Designing an antibody Fv against an HxlR family regulator

The binder covers a mostly helical surface of its target, an HxlR family transcriptional regulator from Bacillota. One helical stretch presents two neighbouring phenylalanines among polar and charged side chains, a second offers a mixed polar and nonpolar face, and nearby loops and strands complete the site.

Target sequence: MDHAEVHECSIEKSLQIIGGKWSFLVLRELFFHGMKRFSELKSSINGISSKSLTETLRHLEEHQVVIREVYATVPPTVEYRLSRKGEAFNGILHELKKWGNEWA

Starting Fv: VH: EVQLVESGAEVKKPGSSVKVSCKASGYTFTDYLMHWVRQAPGQGLEWMGGILLFLDLPYYAQKFQGRVTITADESTSTAYMELSSLRSEDTAVYYCARGPLGRGAVFGVWGQGTTVTVSS VL: QSALTQPASVSGSLGQSVTISCTGTSSDIGRYNYVSWYQQHPGKAPNLMIYETKRASGVSNRFSGSKSGNTASLTISGLQAEDEADYYCSSDSSNGTIVFGGGTKLTVL

Predicted starting complex, target first:
């Protein structure tokens, strides 16, 4: 049976936000440490390039999962933390971890 | 009421391992971080590592990398810390401490501490 | 493993105020690192007093925290006998480790 409506698009949209390898690794660092600068995220995520991290952070910020804060220091300081929307992924990721432990 | 109850005191010989448990109650176990912090006699506090419980993902202080293993059993709401290759300088009180997700290094609730004595 | 620097001891008389400092590098204590303070009585577990500048639940308004530059400060006003304890600061350092200060013994005279 096909879905009677296209509400499966909501699941697809969710996966497009958090489904990438780099997106998940950024989220887990912020869940543990709270707030990180670009260089700190890059050093904590083994193998990520500056380009990939930039694209990932822009993507997460665009979807309001990560908040980018700019402070007027010299030079300017840029920090990233989870939004309330980003924090809400913990329950979903917990269930995905359970599924992965059982079946993957 | 939120509680963290740790296992009893241990006396160990050098070269052995110790595993300390921390049973949590009064809250949703996987909504928090669990940390392990030790304190040698007359000394300050030293962070050993923690675990992101909803992902079963441990983080270790570099000093302890390779000797410490942090795990958890969600079904019993119990976290564990195992320290191997014990030496006399590992004699300390070992605390578990609960921290909130996404808020950095904040240790809001502590276990009562487990004394581990390493002597020959 | 950046160390946070605290004075080894501080003293004050009943009813007075004391301030305990906690200094680190910019990677240990800056605008962006969460700093917290813990009180520990002998033989007891540490107890959270302050995170950033906010008091933990149930902590007296005699305790306050501030941060300026690379220094965090814990101020205890109206000193009471039960304030005599060890005090530790903590930070989530930018190098991915969590660090504590060496501790400050507060003596109430």
């Amino acid at each position: 049976m096909d879905h009677a409506e296209v509400h499966e698009c909501s699941i697809e949209k969710s996966l497009q936000i958090i489904g990438g390898k780099w997106s998940f690794l950024v989220l887990r660092e912020l869940f543990f440490h709270g707030m990180k600068r670009f260089s700190e995220l890059k050093s904590s995520i083994n193998g990520i390039s500056s380009k990939s991290l930039t694209e990932t952070l822009r993507h997460l910020e665009e979807h309001q999962v990560v908040i980018r804060e700019v402070y007027a220091t010299v030079p300017p300081t840029v920090e990233y933390r989870l939004s309330r929307k980003g924090e809400a992924f913990n329950g979903i990721l917990h269930e995905l971890k359970k599924w992965g432990n059982e079946w993957a | 009421e939120v509680q963290l109850v740790e296992s009893g005191a241990e006396v160990k010989k050098p070269g052995s391992s110790v595993k300390v448990s921390c049973k949590a109650s009064g809250y949703t176990f996987t909504d928090y971080l669990m940390h392990w912090v030790r304190q040698a006699p007359g000394q300050g506090l030293e962070w050993m590592g923690g675990i992101l419980l909803f992902l079963d993902l441990p983080y270790y202080a570099q000093k302890f990398q390779g000797r410490v293993t942090i795990t958890a059993d969600e079904s019993t709401s119990t976290a564990y810390m195992e320290l191997s290759s014990l030496r006399s300088e590992d004699t300390a009180v070992y605390y578990c401490a609960r921290g909130p997700l996404g808020r950095g290094a904040v240790f809001g609730v502590w276990g009562q501490g487990t004394t581990v004595t390493v002597s020959s | 493993q950046s160390a946070l620097t605290q004075p080894a001891s501080v003293s004050g008389s009943l009813g007075q105020s004391v301030t305990i400092s906690c200094t680190g590098t910019s990677s240990d204590i800056g605008r962006y690192n969460y700093v917290s303070w813990y009180q520990q009585h002998p033989g007891k577990a540490p107890n959270l007093m302050i995170y950033e500048t906010k008091r933990a639940s149930g902590v007296s308004n005699r305790f306050s925290g501030s941060k300026s530059g690379n220094t965090a400060s814990l101020t205890i006003s109206g000193l009471q006998a039960e304030d005599e304890a060890d005090y530790y600061c903590s930070s989530d350092s930018s190098n991915g480790t969590i660090v504590f200060g060496g501790g400050t013994k507060l003596t109430v005279l």

Binder residues are marked HC (heavy chain) or LC (light chain), and unmarked residues belong to the target. Numbering is sequential along each chain and follows no antibody scheme. Every structure and binding outcome here comes from computation, not from experiment.

At the start, the HC gathers around target F31 and F32 and reaches the stretch from E87 to K97. The LC lies against H33, M35, R37, E40, Y71 and E79. Each mutant is made from the running best, initially this design, and compared with it.

Mutant 1. HC G102→W and other large changes aside, even a modest side chain alters a glycine site: the edit here is HC G102→N, in CDR-H3, where the glycine forms a backbone-to-backbone hydrogen bond with target F31. Predicted affinity decreases sharply, and the edit is dropped. No reliable bound arrangement emerges, so contacts cannot explain the loss. In this sequence context, the loop may depend on glycine's flexibility.

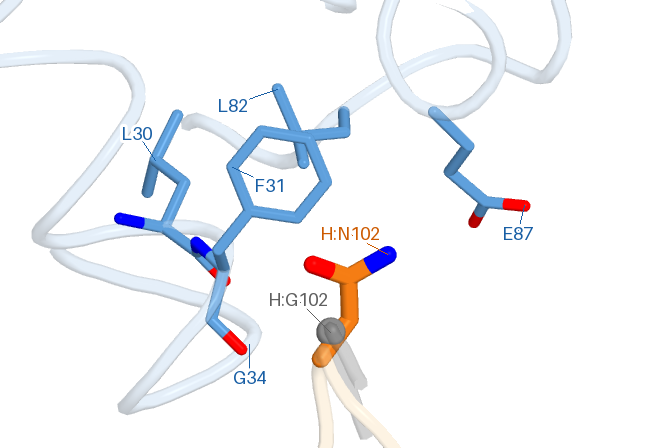
HC G102→N overlaid on the earlier pose near target F31, L82 and E87, with the old residue gray, the new one orange and the target blue. These views use one predicted model apiece and draw its polar contacts as dashes; the text counts only contacts that most of the models share.

Mutant 2. HC F54→V shrinks a CDR-H2 residue that rests against target F31, N90, L93 and H94. The mutant ranks lower and is set aside. Valine keeps the other partners but loses F31, probably because it lacks the ring's reach. New hydrogen bonds, from HC T30 to N90 and H94 and from the HC L53 backbone to K97, apparently do not compensate.

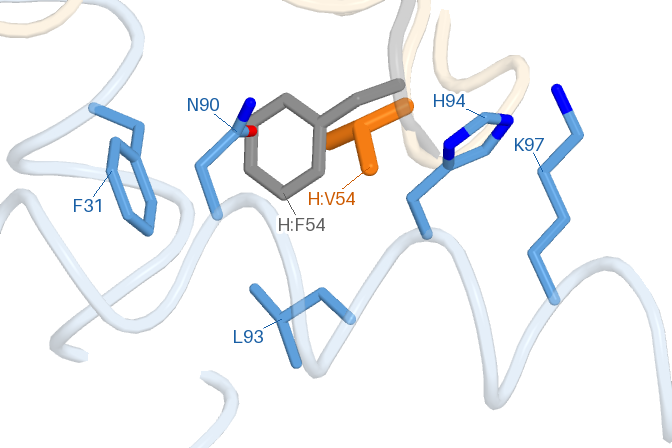
HC F54→V among target F31, N90, L93, H94 and K97.

Mutant 3. HC L55→F, HC G104→L and LC Y32→R come together. The leucine contacts target F24 and L93, the glycine grazes F32 through G34, and the tyrosine lies on M35, R37 and E79. This combination ranks far lower, with no dependable model of the complex. Added bulk or repulsion from R37 could contribute, but no single edit can be blamed.

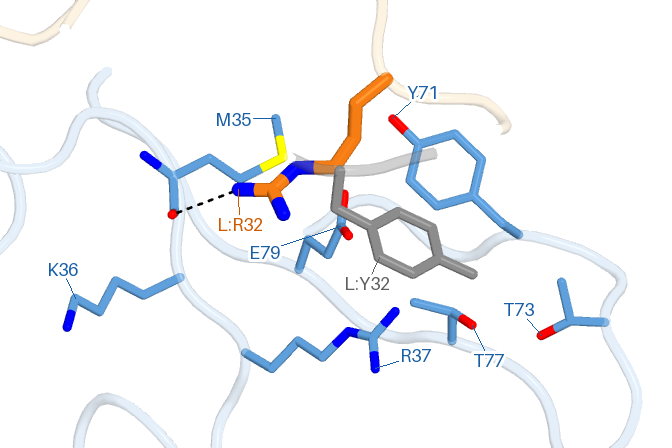
LC Y32→R near target M35, R37, Y71 and E79.

Mutant 4. The edits are HC L52→T, LC Y34→E and LC D92→N. The leucine touches target R28 and F31, the tyrosine touches M35, and the aspartate hydrogen-bonds to H33. Predicted affinity decreases greatly, and the Fv cannot be placed with confidence. Threonine and glutamate may be too polar for the contacts with F31 and M35.

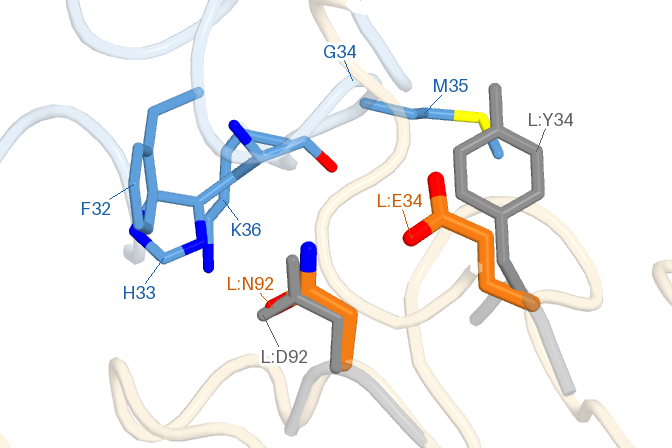
LC D92→N and LC Y34→E overlaid on the earlier pose, near target H33 and M35.

Mutant 5. LC R31→T shortens a CDR-L1 residue that leans on target Y71. Predicted affinity increases, and this becomes the running best. Threonine now sits against T73. A small neutral side chain may suit this strand and loop better than a long, flexible, charged one.

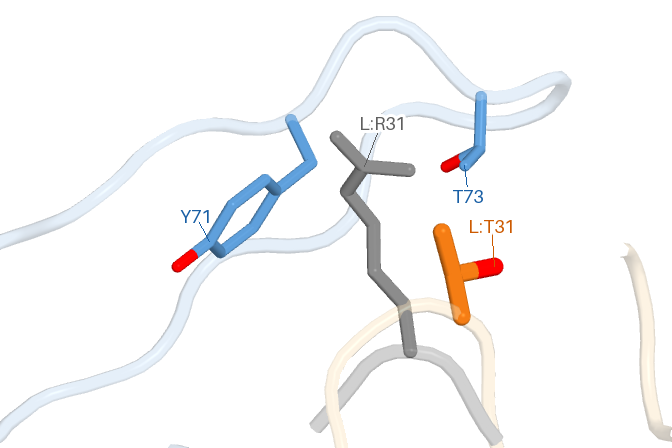
LC R31→T beside target Y71 and T73.

Mutant 6. HC G50→H, HC L52→W and HC G102→W add three aromatic side chains. The old residues respectively brush target F32, contact F31 and bond to the F31 backbone. The result ranks far lower and gives no trustworthy complex. Crowding around the two phenylalanines is a plausible cause.

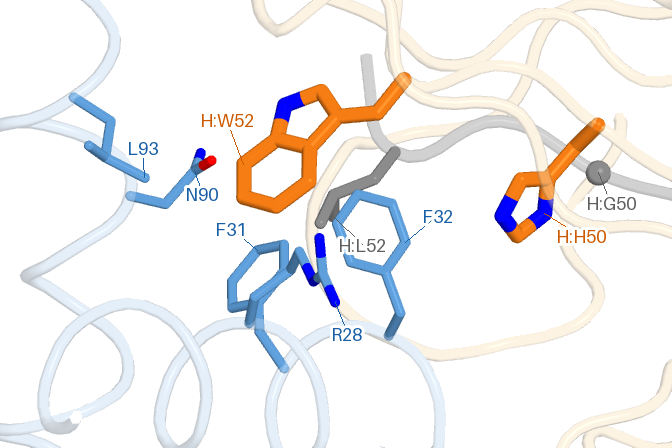
HC L52→W and HC G50→H near target R28, F31 and F32.

Mutant 7. This one combines HC T30→H, HC D31→L, HC L52→I and HC G104→L. In the running best, the threonine touches target H94, the aspartate hydrogen-bonds to N90, the leucine meets F31, and the glycine shares a backbone hydrogen bond with H33. A large decrease in predicted affinity follows, and the binding geometry is uncertain. Losing the N90 bond or crowding CDR-H3 might be responsible.

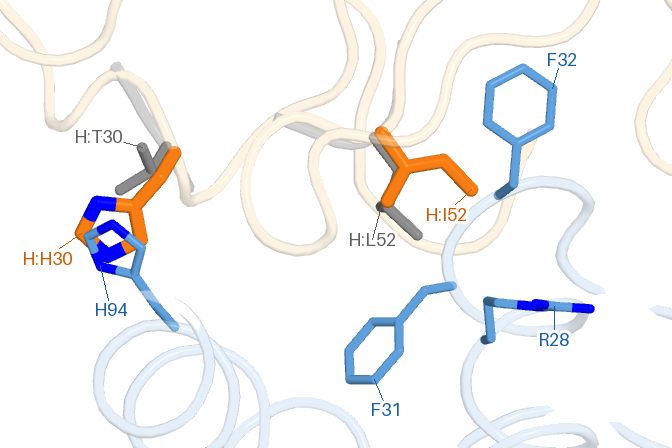
HC L52→I and HC T30→H overlaid on the earlier pose, with target F31, F32 and H94.

Mutant 8. HC F54→Y adds a hydroxyl to the ring among target F31, N90, L93 and H94. With it come HC G102→K, at the backbone bond to F31, and LC S94→Y, at a contact with E40. The mutant ranks far lower and has no credible placement. All three residues grow, so poor fit is possible, though their effects cannot be separated.

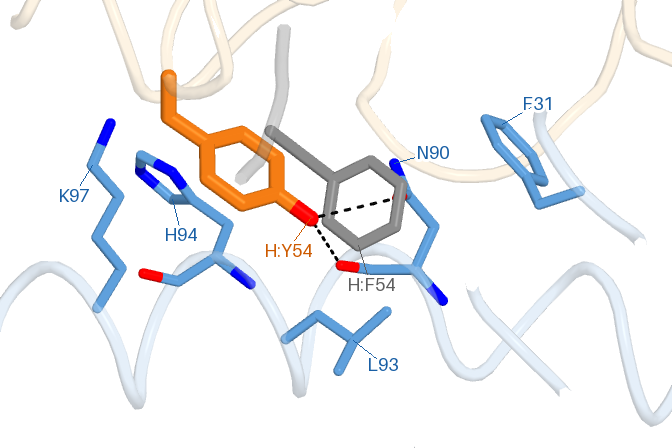
HC F54→Y with target F31, N90, L93 and H94.

Mutant 9. HC L57→I moves the branch point of a CDR-H2 side chain lying against target R28. Predicted affinity decreases steeply, and there are no reliable contacts to say why. Branching next to the backbone may sit poorly with the loop's present neighbours.

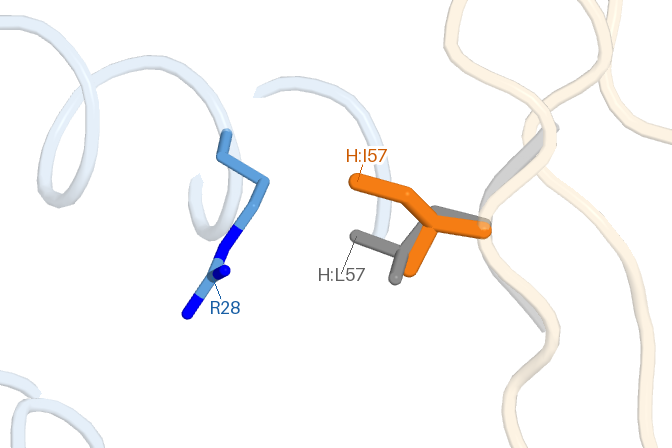
HC L57→I overlaid on the earlier pose beside target R28.

Mutant 10. HC T30→L, HC G50→L, HC Y59→F and LC Y32→V all introduce nonpolar side chains. The threonine meets target H94 and the glycine skims F32. HC Y59 hydrogen-bonds to E29 and lies against F32, while LC Y32 now touches Y71 and E79. The set ranks far lower, leaving the complex unresolved. Phenylalanine lacks the hydroxyl needed for the E29 bond, one of several possible costs.

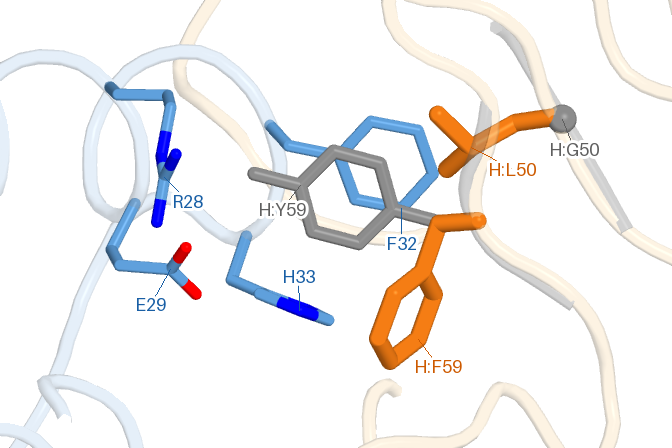
HC Y59→F and HC G50→L overlaid on the earlier pose, near target E29 and F32.

Mutant 11. The edits are HC L33→I, HC G102→R, HC F107→L and LC D92→L. The leucine contacts target F32, the glycine bonds to the F31 backbone, the phenylalanine has no consistent target partner, and the aspartate bonds to H33. Predicted affinity decreases markedly, without a convincing bound structure. Altered packing at F32 or the long arginine in CDR-H3 may be at fault.

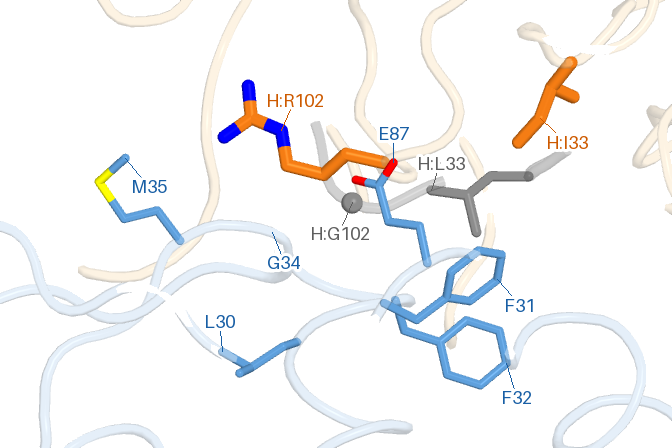
HC G102→R and HC L33→I around target F31, F32 and E87.

Mutant 12. HC L101→R puts a charge on a CDR-H3 residue that touches target F31 and N90. It ranks far lower. Arginine keeps N90 but loses F31, and the salt bridge from HC R103 to E87 also disappears. This suggests that a nonpolar side chain here both covers F31 and helps position the loop.

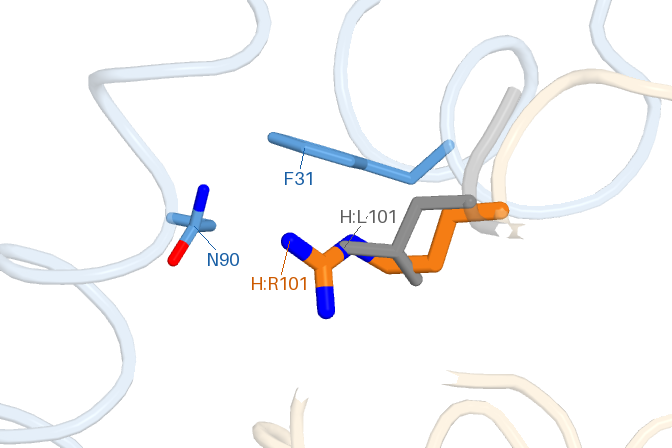
HC L101→R beside target F31 and N90.

Mutant 13. HC L33→V trims a CDR-H1 side chain that presses on target F32. The decrease in predicted affinity is large, and no well-defined complex is found. Valine may be too short to reach the ring, or its branching may disturb the local packing.

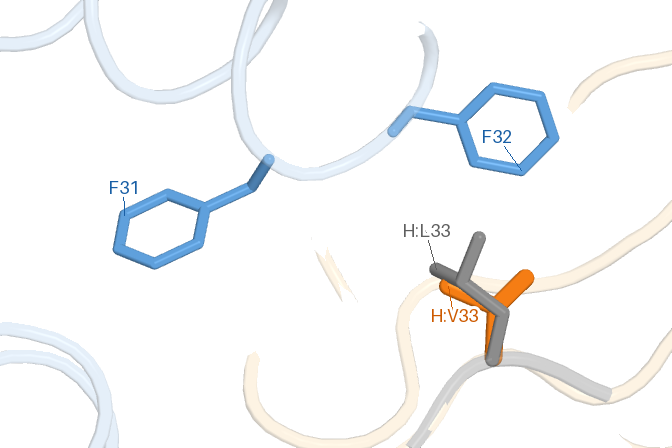
HC L33→V overlaid on the earlier pose, next to target F31 and F32.

Mutant 14. HC L33→I, HC G102→R and LC D92→L return, now with LC S94→A. The old residues contact target F32, F31, H33 and E40, respectively. This mutant ranks far lower, with no secure placement. HC F107 is intact this time, so suspicion falls on the edits shared with mutant 11, without singling one out.

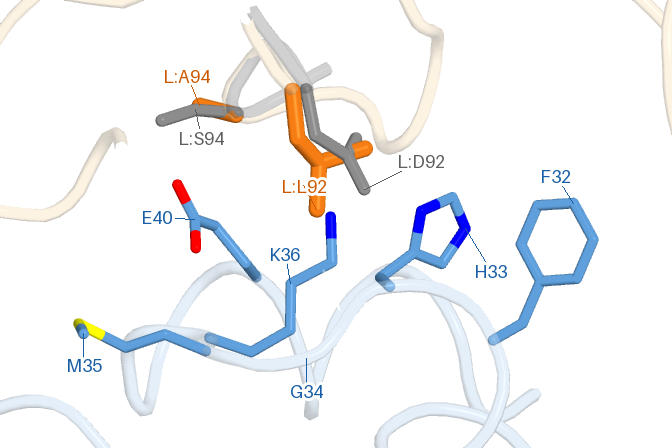
LC S94→A and LC D92→L overlaid on the earlier pose, near target H33, K36 and E40.

Mutant 15. HC L52→I, HC L57→I and HC L101→I accompany LC D92→T. The first leucine touches target F31, the second R28, and the third F31 and N90, while the aspartate hydrogen-bonds to H33. The mutant ranks higher, and all four edits enter the running best. HC I52 shifts to F32, HC I57 stays on R28, and HC I101 adds E87 to its partners. LC T92 only brushes H33, but the LC G96 backbone now bonds to that histidine, and HC Y59 gains contact with H33 and a hydrogen bond to R28. The gain probably reflects joint repacking. HC L57→I alone is costly in mutant 9, so its effect seems to depend on the accompanying edits.

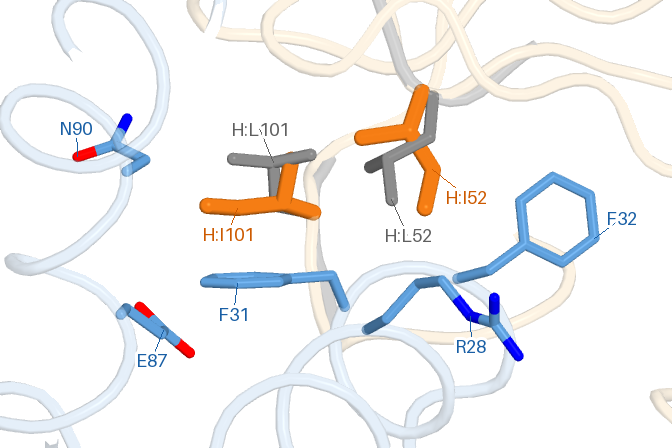
HC L101→I and HC L52→I with target F31, F32, E87 and N90.

Mutant 16. HC G102→N is joined by LC N95→S and LC T97→D. The glycine bonds to the target F31 backbone, and neither LC residue has a lasting target contact. Predicted affinity increases, and all three edits are carried forward. HC N102 keeps the F31 bond, nestles against L82 and E87, and hydrogen-bonds to E87 and the L82 backbone. The new LC residues still have no steady partner. The asparagine's bonds are a tempting explanation, yet the same edit alone ranks far lower in mutant 1. The LC edits or those kept earlier may be what lets it fit.

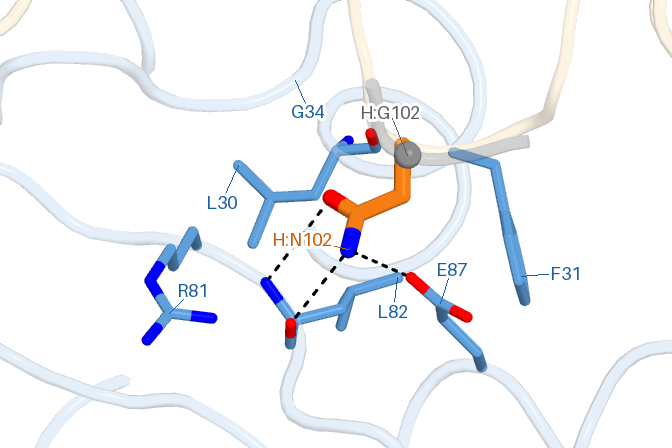
HC G102→N among target F31, R81, L82 and E87.

Mutant 17. HC F54→L replaces the ring against target F31, N90, L93 and H94. HC R103→F replaces the salt-bridge partner of E87, and LC S94→A alters a residue that now only grazes K36 and E40. Predicted affinity decreases sharply, and the running best stands. No reliable complex is obtained, but losing the aromatic packing and the charge pair is a likely reason.

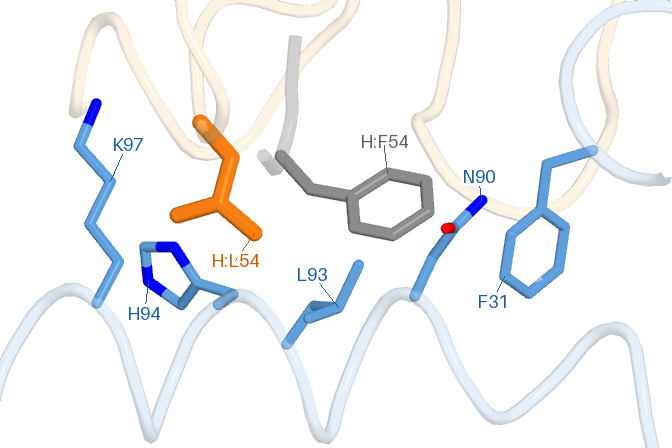
HC F54→L near target F31, N90, L93 and H94.

The best design overall is mutant 16, which ranks far higher than the start and has a confidently predicted interface. It carries HC L52→I, HC L57→I, HC L101→I, HC G102→N, LC R31→T, LC D92→T, LC N95→S and LC T97→D.

Final Fv: VH: EVQLVESGAEVKKPGSSVKVSCKASGYTFTDYLMHWVRQAPGQGLEWMGGIILFLDIPYYAQKFQGRVTITADESTSTAYMELSSLRSEDTAVYYCARGPINRGAVFGVWGQGTTVTVSS VL: QSALTQPASVSGSLGQSVTISCTGTSSDIGTYNYVSWYQQHPGKAPNLMIYETKRASGVSNRFSGSKSGNTASLTISGLQAEDEADYYCSSTSSSGDIVFGGGTKLTVL

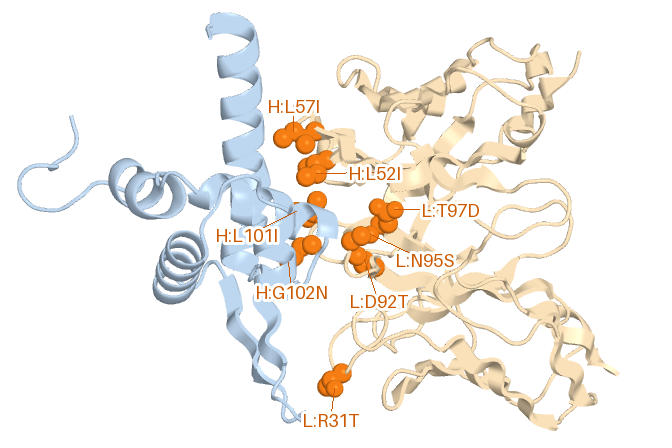
The final complex, with the target pale blue, the binder pale orange and side chains that differ from the start as orange spheres.

The predictions favor close nonpolar packing around target F31 and F32. An aromatic HC F54 and an aliphatic HC I101 cover F31, while HC L33, HC H35, HC W47, HC I52 and HC Y59 surround F32. HC L55 extends this packing to F24 and L93, and HC I57 to R28.

Around that core, the favored design supplies polar partners: HC Y59 for R28 and E29, HC E74 for H94, HC N102 for E87 and the F31 and L82 backbones, and a positive HC R103 for E87. The LC contributes a small LC T31 near Y71 and T73, and tyrosines against M35, R37 and T77.

Single edits argue against shrinking HC L33 or HC F54 to valine, or placing arginine at HC position 101. Bulky residues at HC positions 50, 102 and 104 also look unfavorable, though they appear only in combinations. HC I57 and HC N102 are favored only in company with other edits, so they are best kept with the rest of the final design.